Scientist: This site mixes greasy helical surface with acidic and basic side chains, so a binder must cover hydrocarbon without stranding charges. The target is a Streptomyces TetR family transcriptional regulator C-terminal domain-containing protein.

Its sequence is: GTDVTMLAAEGLSATERLRAHFAAQASRTSTTGVEYGCLLMTMASEGPTVGDEVGDVVRRSLAAWVGVLAPVIEEGQRSGEITSQEPASDLAAFLIDAFEGAGLRGKATRDEDAAMRSLGLALNAIKA

The starting minibinder is: PSKVDVMILEYLMNVPAKNYKKYAKITVEALKKDDEEAAEILIEPAKEDDEEVAEEIEKILNQ

Colleague: Every structure and binding outcome here comes from prediction, not measurement.

Scientist: What if the binder takes Leu9 to Phe, Leu31 to Ile, Lys32 to Glu and Gln63 to Arg?

Colleague: Predicted stability is essentially unchanged, so the starting design remains the incumbent. Phe9 reaches the target's His21 and Leu40 but leaves Ala64. Position 32 swaps salt-bridge partners, from target Glu53 to Arg60, while approaching acidic Asp56. Arg63 loses contact. Gains and losses may cancel.

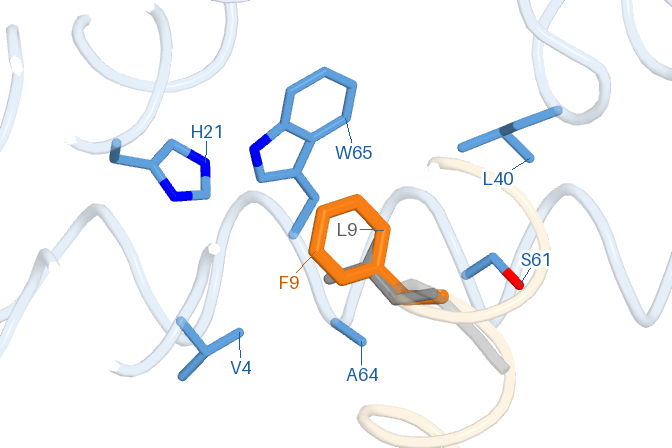
Leu9 to Phe near target His21, Leu40 and Trp65, with the old side chain gray, the new orange and target residues blue. Here and below, any dashes link polar atoms that lie close in one sampled model; a bond that most other predictions lack is treated as absent in the text.

Scientist: And Asp5 to Lys, Leu12 to Ile, Asn14 to Asp and Pro16 to Ala?

Colleague: These are predicted to destabilize the complex greatly, leaving no reliable binding arrangement. Asp5 normally pairs with target Arg60, which could repel lysine, but any of the mutations might contribute.

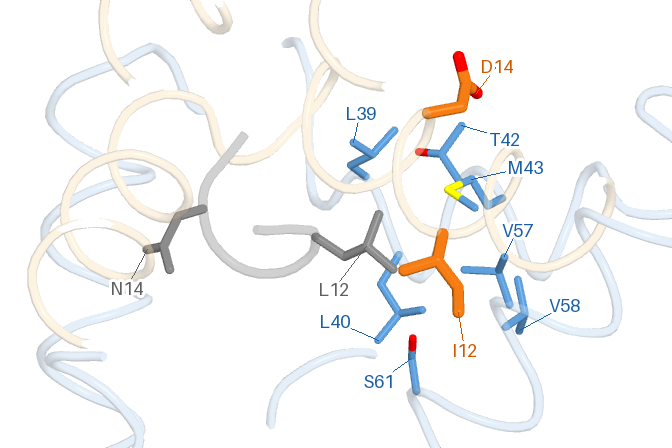
Leu12 to Ile and Asn14 to Asp, overlaid on the earlier design's pose, with target Leu39, Leu40 and Met43.

Scientist: What about Met13 to Arg alone?

Colleague: It is predicted to stabilize the complex and becomes the incumbent. Methionine rests against the target's Asp3, His21, Gln25 and Trp65. Arginine keeps those contacts, adding a salt bridge to Asp3 and hydrogen bonds to His21 and Gln25. Its long stem and polar tip apparently suit this mixed pocket.

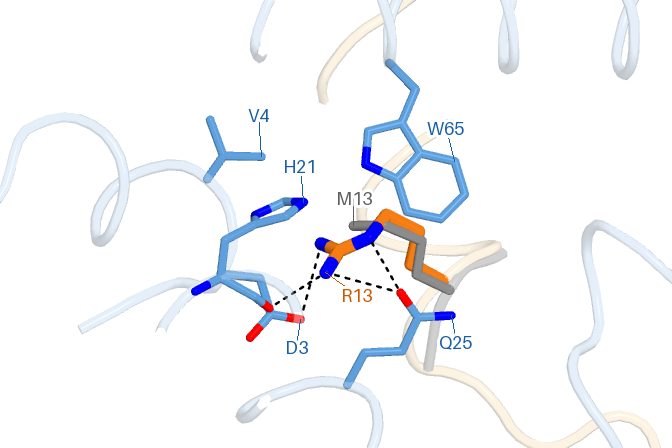
Met13 to Arg among target Asp3, His21, Gln25 and Trp65.

Scientist: Leu12 to Tyr with Glu56 to Leu?

Colleague: The pair is predicted to destabilize the complex sharply. Tyr12 extends beyond leucine's contacts with target Leu39, Leu40 and Met43 to Val57 and Ser61, while Leu56 forfeits glutamate's hydrogen bonds to target Thr2. Crowding or lost polar bonding could be responsible.

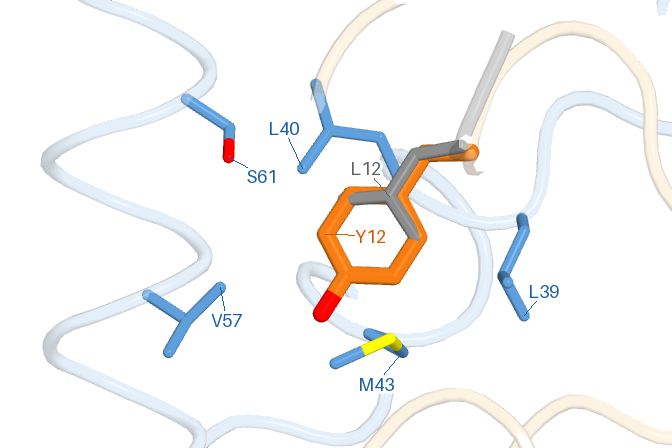
Leu12 to Tyr beside target Leu39, Leu40, Met43 and Val57.

Scientist: How do Glu10 to Ile, Lys21 to Asp, Thr27 to Ala and Val53 to Ile fare?

Colleague: Together they are predicted to stabilize the complex, and all join the incumbent. Ile10 retains contact with target Val4 while removing a negative charge near Asp3, a plausible benefit that this variant doesn't isolate. Position 53 still meets target Arg28; positions 21 and 27 contribute little direct contact.

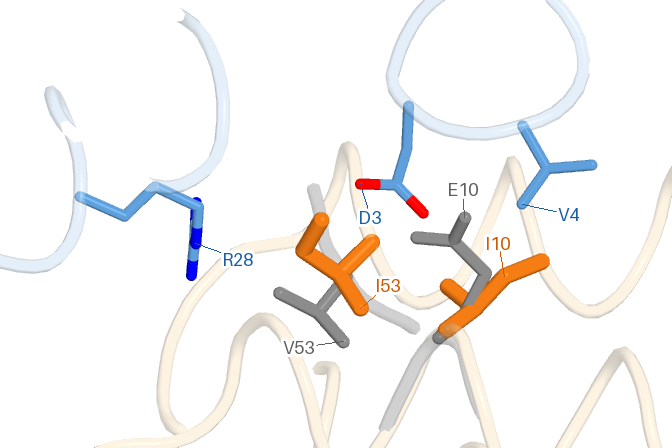
Glu10 to Ile and Val53 to Ile, with target Asp3, Val4 and Arg28.

Scientist: Consider Val6 to Leu, Leu9 to Glu, Tyr20 to Asp and Lys32 to Arg.

Colleague: Severe destabilization is predicted, with no trustworthy placement of the binder. Leu9 normally covers target Ala64 and Trp65, and Tyr20 covers Leu39, Thr42 and Met43. Putting carboxylates against such largely nonpolar surfaces is probably costly.

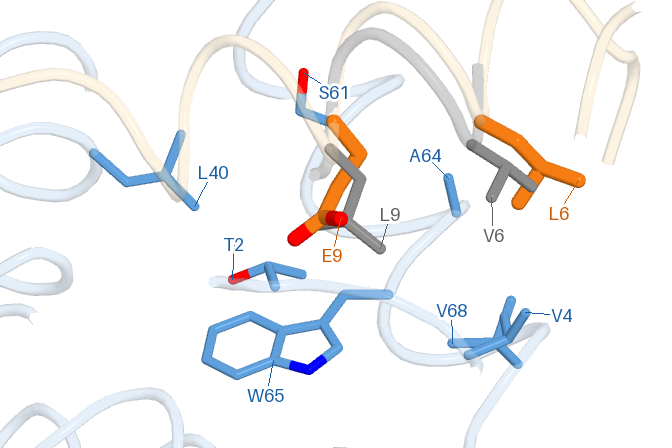
Leu9 to Glu and Val6 to Leu near target Val4, Ala64 and Trp65.

Scientist: Ser2 to Gln, Leu12 to Trp, Arg13 to Ala and Lys18 to Val?

Colleague: That variant is predicted to destabilize the complex heavily. Ala13 abandons arginine's polar network, Val18 loses target Tyr36, and Trp12 trades target Leu39 for Val57 and Val58. Position 2 remains marginal. The emptied pocket is one likely contributor.

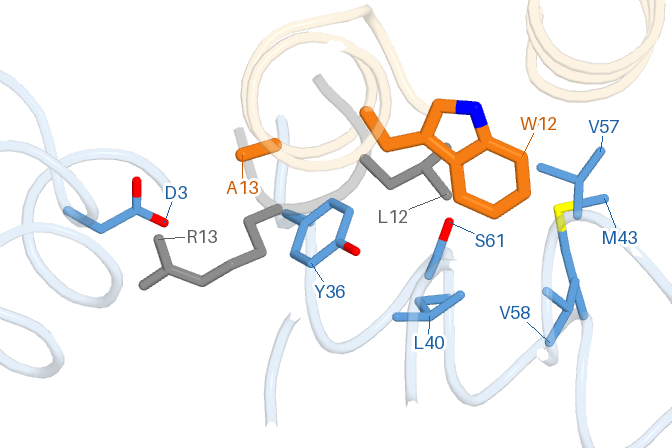
Leu12 to Trp and Arg13 to Ala, with target Asp3, Leu40, Met43 and Val57.

Scientist: What does Ala24 to Thr do?

Colleague: It leaves predicted stability about level and isn't kept. Both residues touch target Met43, so the extra bulk seems tolerated without finding another partner.

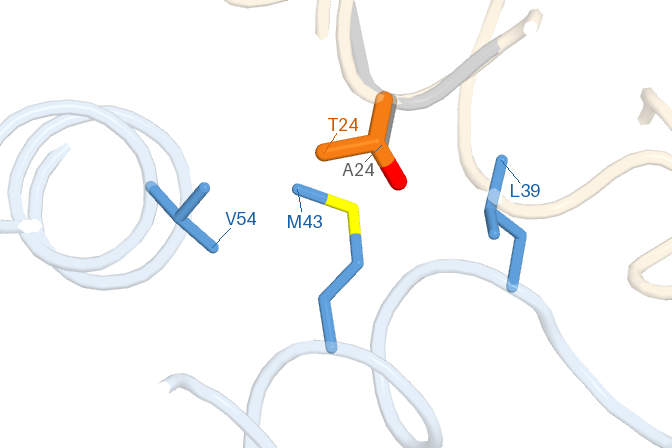
Ala24 to Thr near target Leu39, Met43 and Val54.

Scientist: And Ile8 to Ser with Ala17 to Phe?

Colleague: A large destabilization of the complex is predicted. Phe17 adds target Glu35 and Gly37 to alanine's Tyr36 and Leu39 contacts, but the binder's Lys18 loses Tyr36. Position 8 only grazes the target either way. The ring may disturb the binder's loop, or serine may weaken its helix.

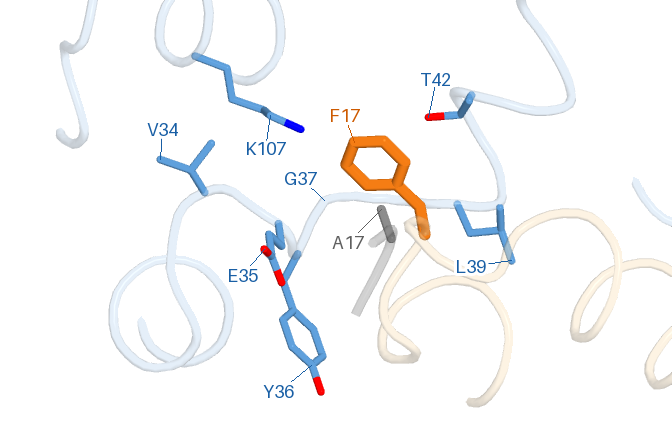
Ala17 to Phe beside target Glu35, Tyr36, Gly37 and Leu39.

Scientist: Lys18 to Pro and Leu31 to Lys?

Colleague: They are predicted to destabilize the complex drastically, and no dependable pose emerges. In the incumbent, Lys18 lies against target Tyr36, and Leu31 against Asp56, Val57 and Arg60. Proline could constrain the loop, and Lys31 would bring positive charge near Arg60.

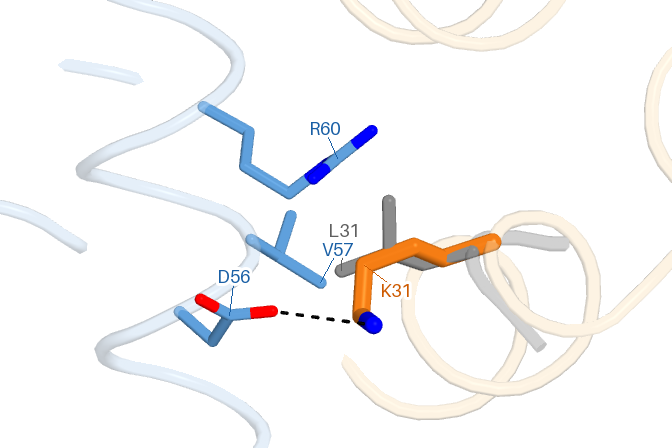
Leu31 to Lys near target Asp56, Val57 and Arg60.

Scientist: How about Arg13 to Pro, Asn14 to Val, Lys18 to Glu and Lys59 to Arg?

Colleague: This combination is predicted to destabilize the complex strongly. Positions 13 and 14 lose their hydrogen bonds, Glu18 leaves target Tyr36, and Arg59 only brushes target Thr5. Proline, lacking a backbone NH, may also distort the first helix.

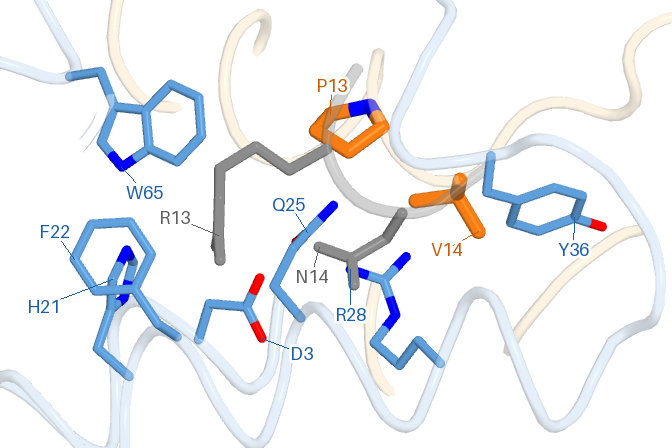
Arg13 to Pro and Asn14 to Val near target Asp3, Gln25 and Arg28.

Scientist: Glu56 to Arg by itself?

Colleague: It is predicted to destabilize the complex. Arginine gains a salt bridge to target Asp3 and still bonds to Thr2, but loses glutamate's hold on Thr5. The binder's Asn14 also releases Asp3. A new ion pair apparently needn't repay the bonds it displaces.

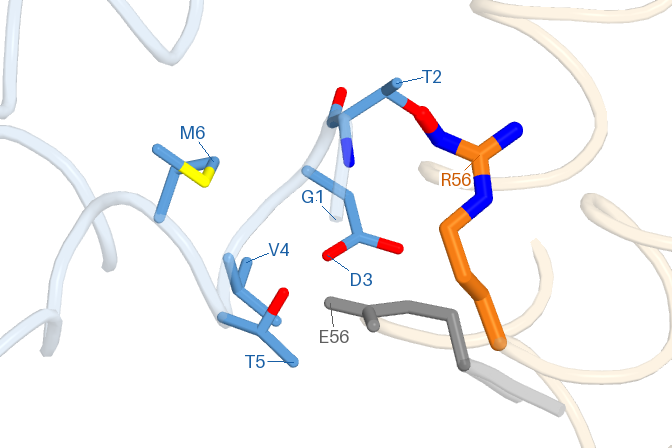
Glu56 to Arg beside target Thr2, Asp3 and Thr5.

Scientist: What happens with Leu9 to Phe plus Arg13 to Lys?

Colleague: The prediction is a less stable complex. Phe9 again trades target Ala64 for Leu40. Lys13 keeps a hydrogen bond to target Gln25 and pairs with Glu100, but gives up Asp3 and His21. Since Phe9 appeared in a neutral variant, lysine's sparser bonding is the likelier cause, though unproven.

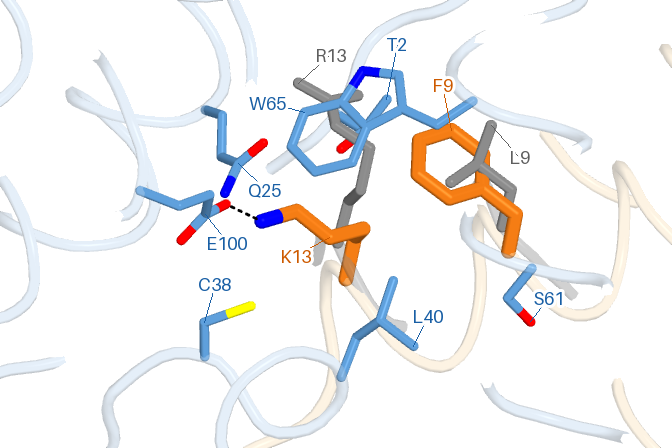
Arg13 to Lys and Leu9 to Phe, with target Gln25, Leu40, Trp65 and Glu100.

Scientist: And Val28 to Ala?

Colleague: That single mutation is predicted to destabilize the complex greatly. Valine touches the target's Glu53, Val54 and Val57; alanine reaches only Glu53. Removing two methyl groups probably leaves this hydrophobic patch underfilled.

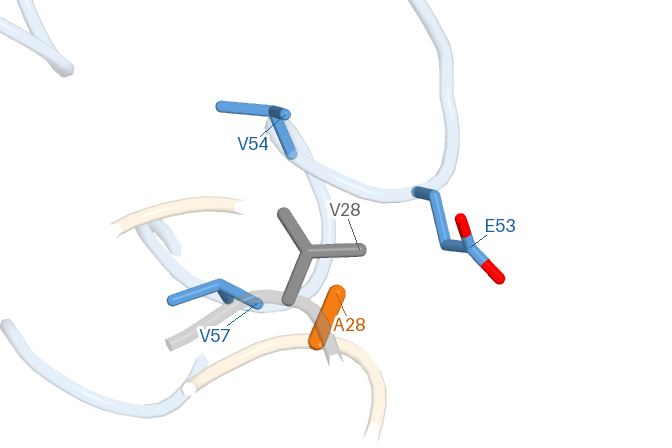
Val28 to Ala against target Glu53, Val54 and Val57.

Scientist: Tyr11 to Phe with Leu31 to Ala?

Colleague: This variant is predicted to stabilize the complex and takes over as incumbent. Ala31 sheds leucine's contacts with target Asp56 and Val57, while its backbone hydrogen-bonds to Arg60, perhaps because there is more room. Neither residue at 11 holds a steady contact, though an effect on the binder's fold remains possible.

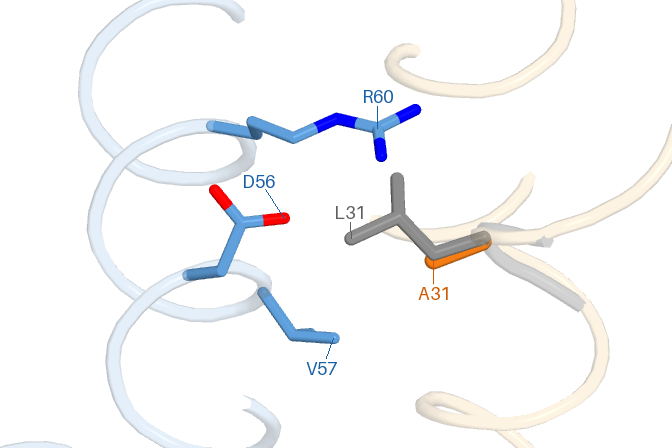
Leu31 to Ala near target Asp56, Val57 and Arg60.

Scientist: Val6 to Trp and Leu12 to Tyr?

Colleague: Predicted stability falls steeply. The binder shifts, with Trp6 leaving target Val4 for His21 and Val68, and Tyr12 losing target Met43. The binder's Arg13 loses its bond to the backbone of target His21. The rings may be too bulky for the original fit.

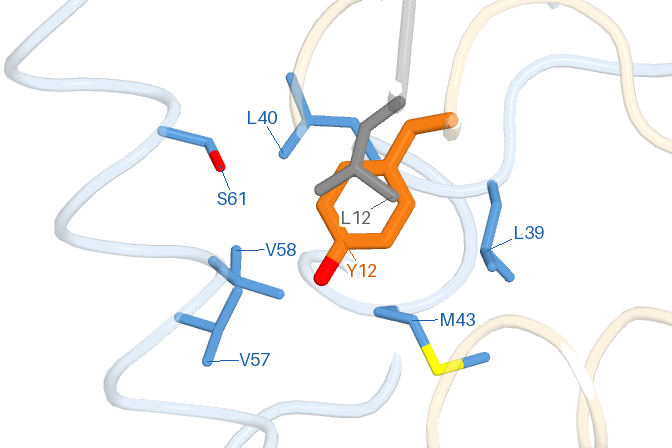
Leu12 to Tyr among target Leu39, Leu40, Met43 and Val57.

Scientist: What of Ile8 to Phe, Tyr23 to Phe, Ile53 to Leu and Glu56 to Asn?

Colleague: These are predicted to destabilize the complex substantially. Phe8 gains target Arg60, but Phe23 loosens from Leu39, Leu53 leaves Arg28, and Asn56 loses the hydrogen bonds to Thr2 and Thr5. Even chemically similar replacements may lack the necessary reach or shape.

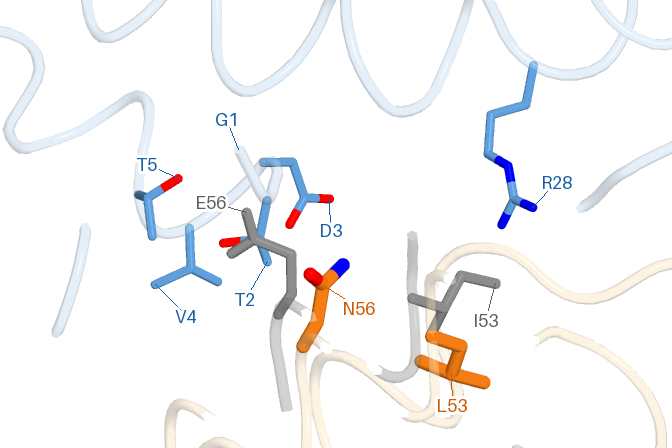
Glu56 to Asn and Ile53 to Leu, with target Thr2, Thr5 and Arg28.

Scientist: Which design comes out best?

Colleague: The incumbent carrying Ile10, Phe11, Arg13, Asp21, Ala27, Ala31 and Ile53. Its modelled interface is confident, and it is predicted to form a far more stable complex than the starting design.

Its sequence is: PSKVDVMILIFLRNVPAKNYDKYAKIAVEAAKKDDEEAAEILIEPAKEDDEEIAEEIEKILNQ

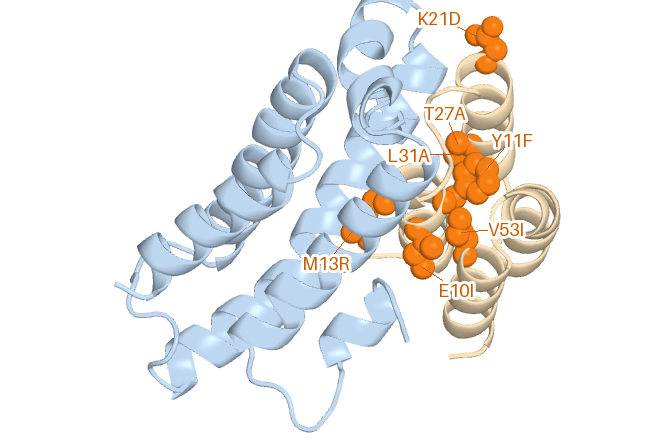
The final complex, with the target pale blue, the binder pale orange and side chains differing from the start as orange spheres.

Scientist: So what does this target want?

Colleague: The predictions favor binder Arg13 in the pocket formed by target Asp3, His21, Gln25 and Trp65, Val28 against target Val54 and Val57, and Glu56 bonding to target Thr2 and Thr5. Single mutations support each of those.

With less certainty, they favor hydrophobic binder residues at 6, 9, 10 and 12, Tyr20 over target Leu39 and Met43, and small residues at 17 and 31. Binder Asp5 and Lys32 supply charge partners for target Arg60 and Glu53. The predictions discourage shrinking position 28 or placing arginine at 56 and, judging from combined mutations, large rings at 12, proline at 13 or 18, and acids against the greasy patches.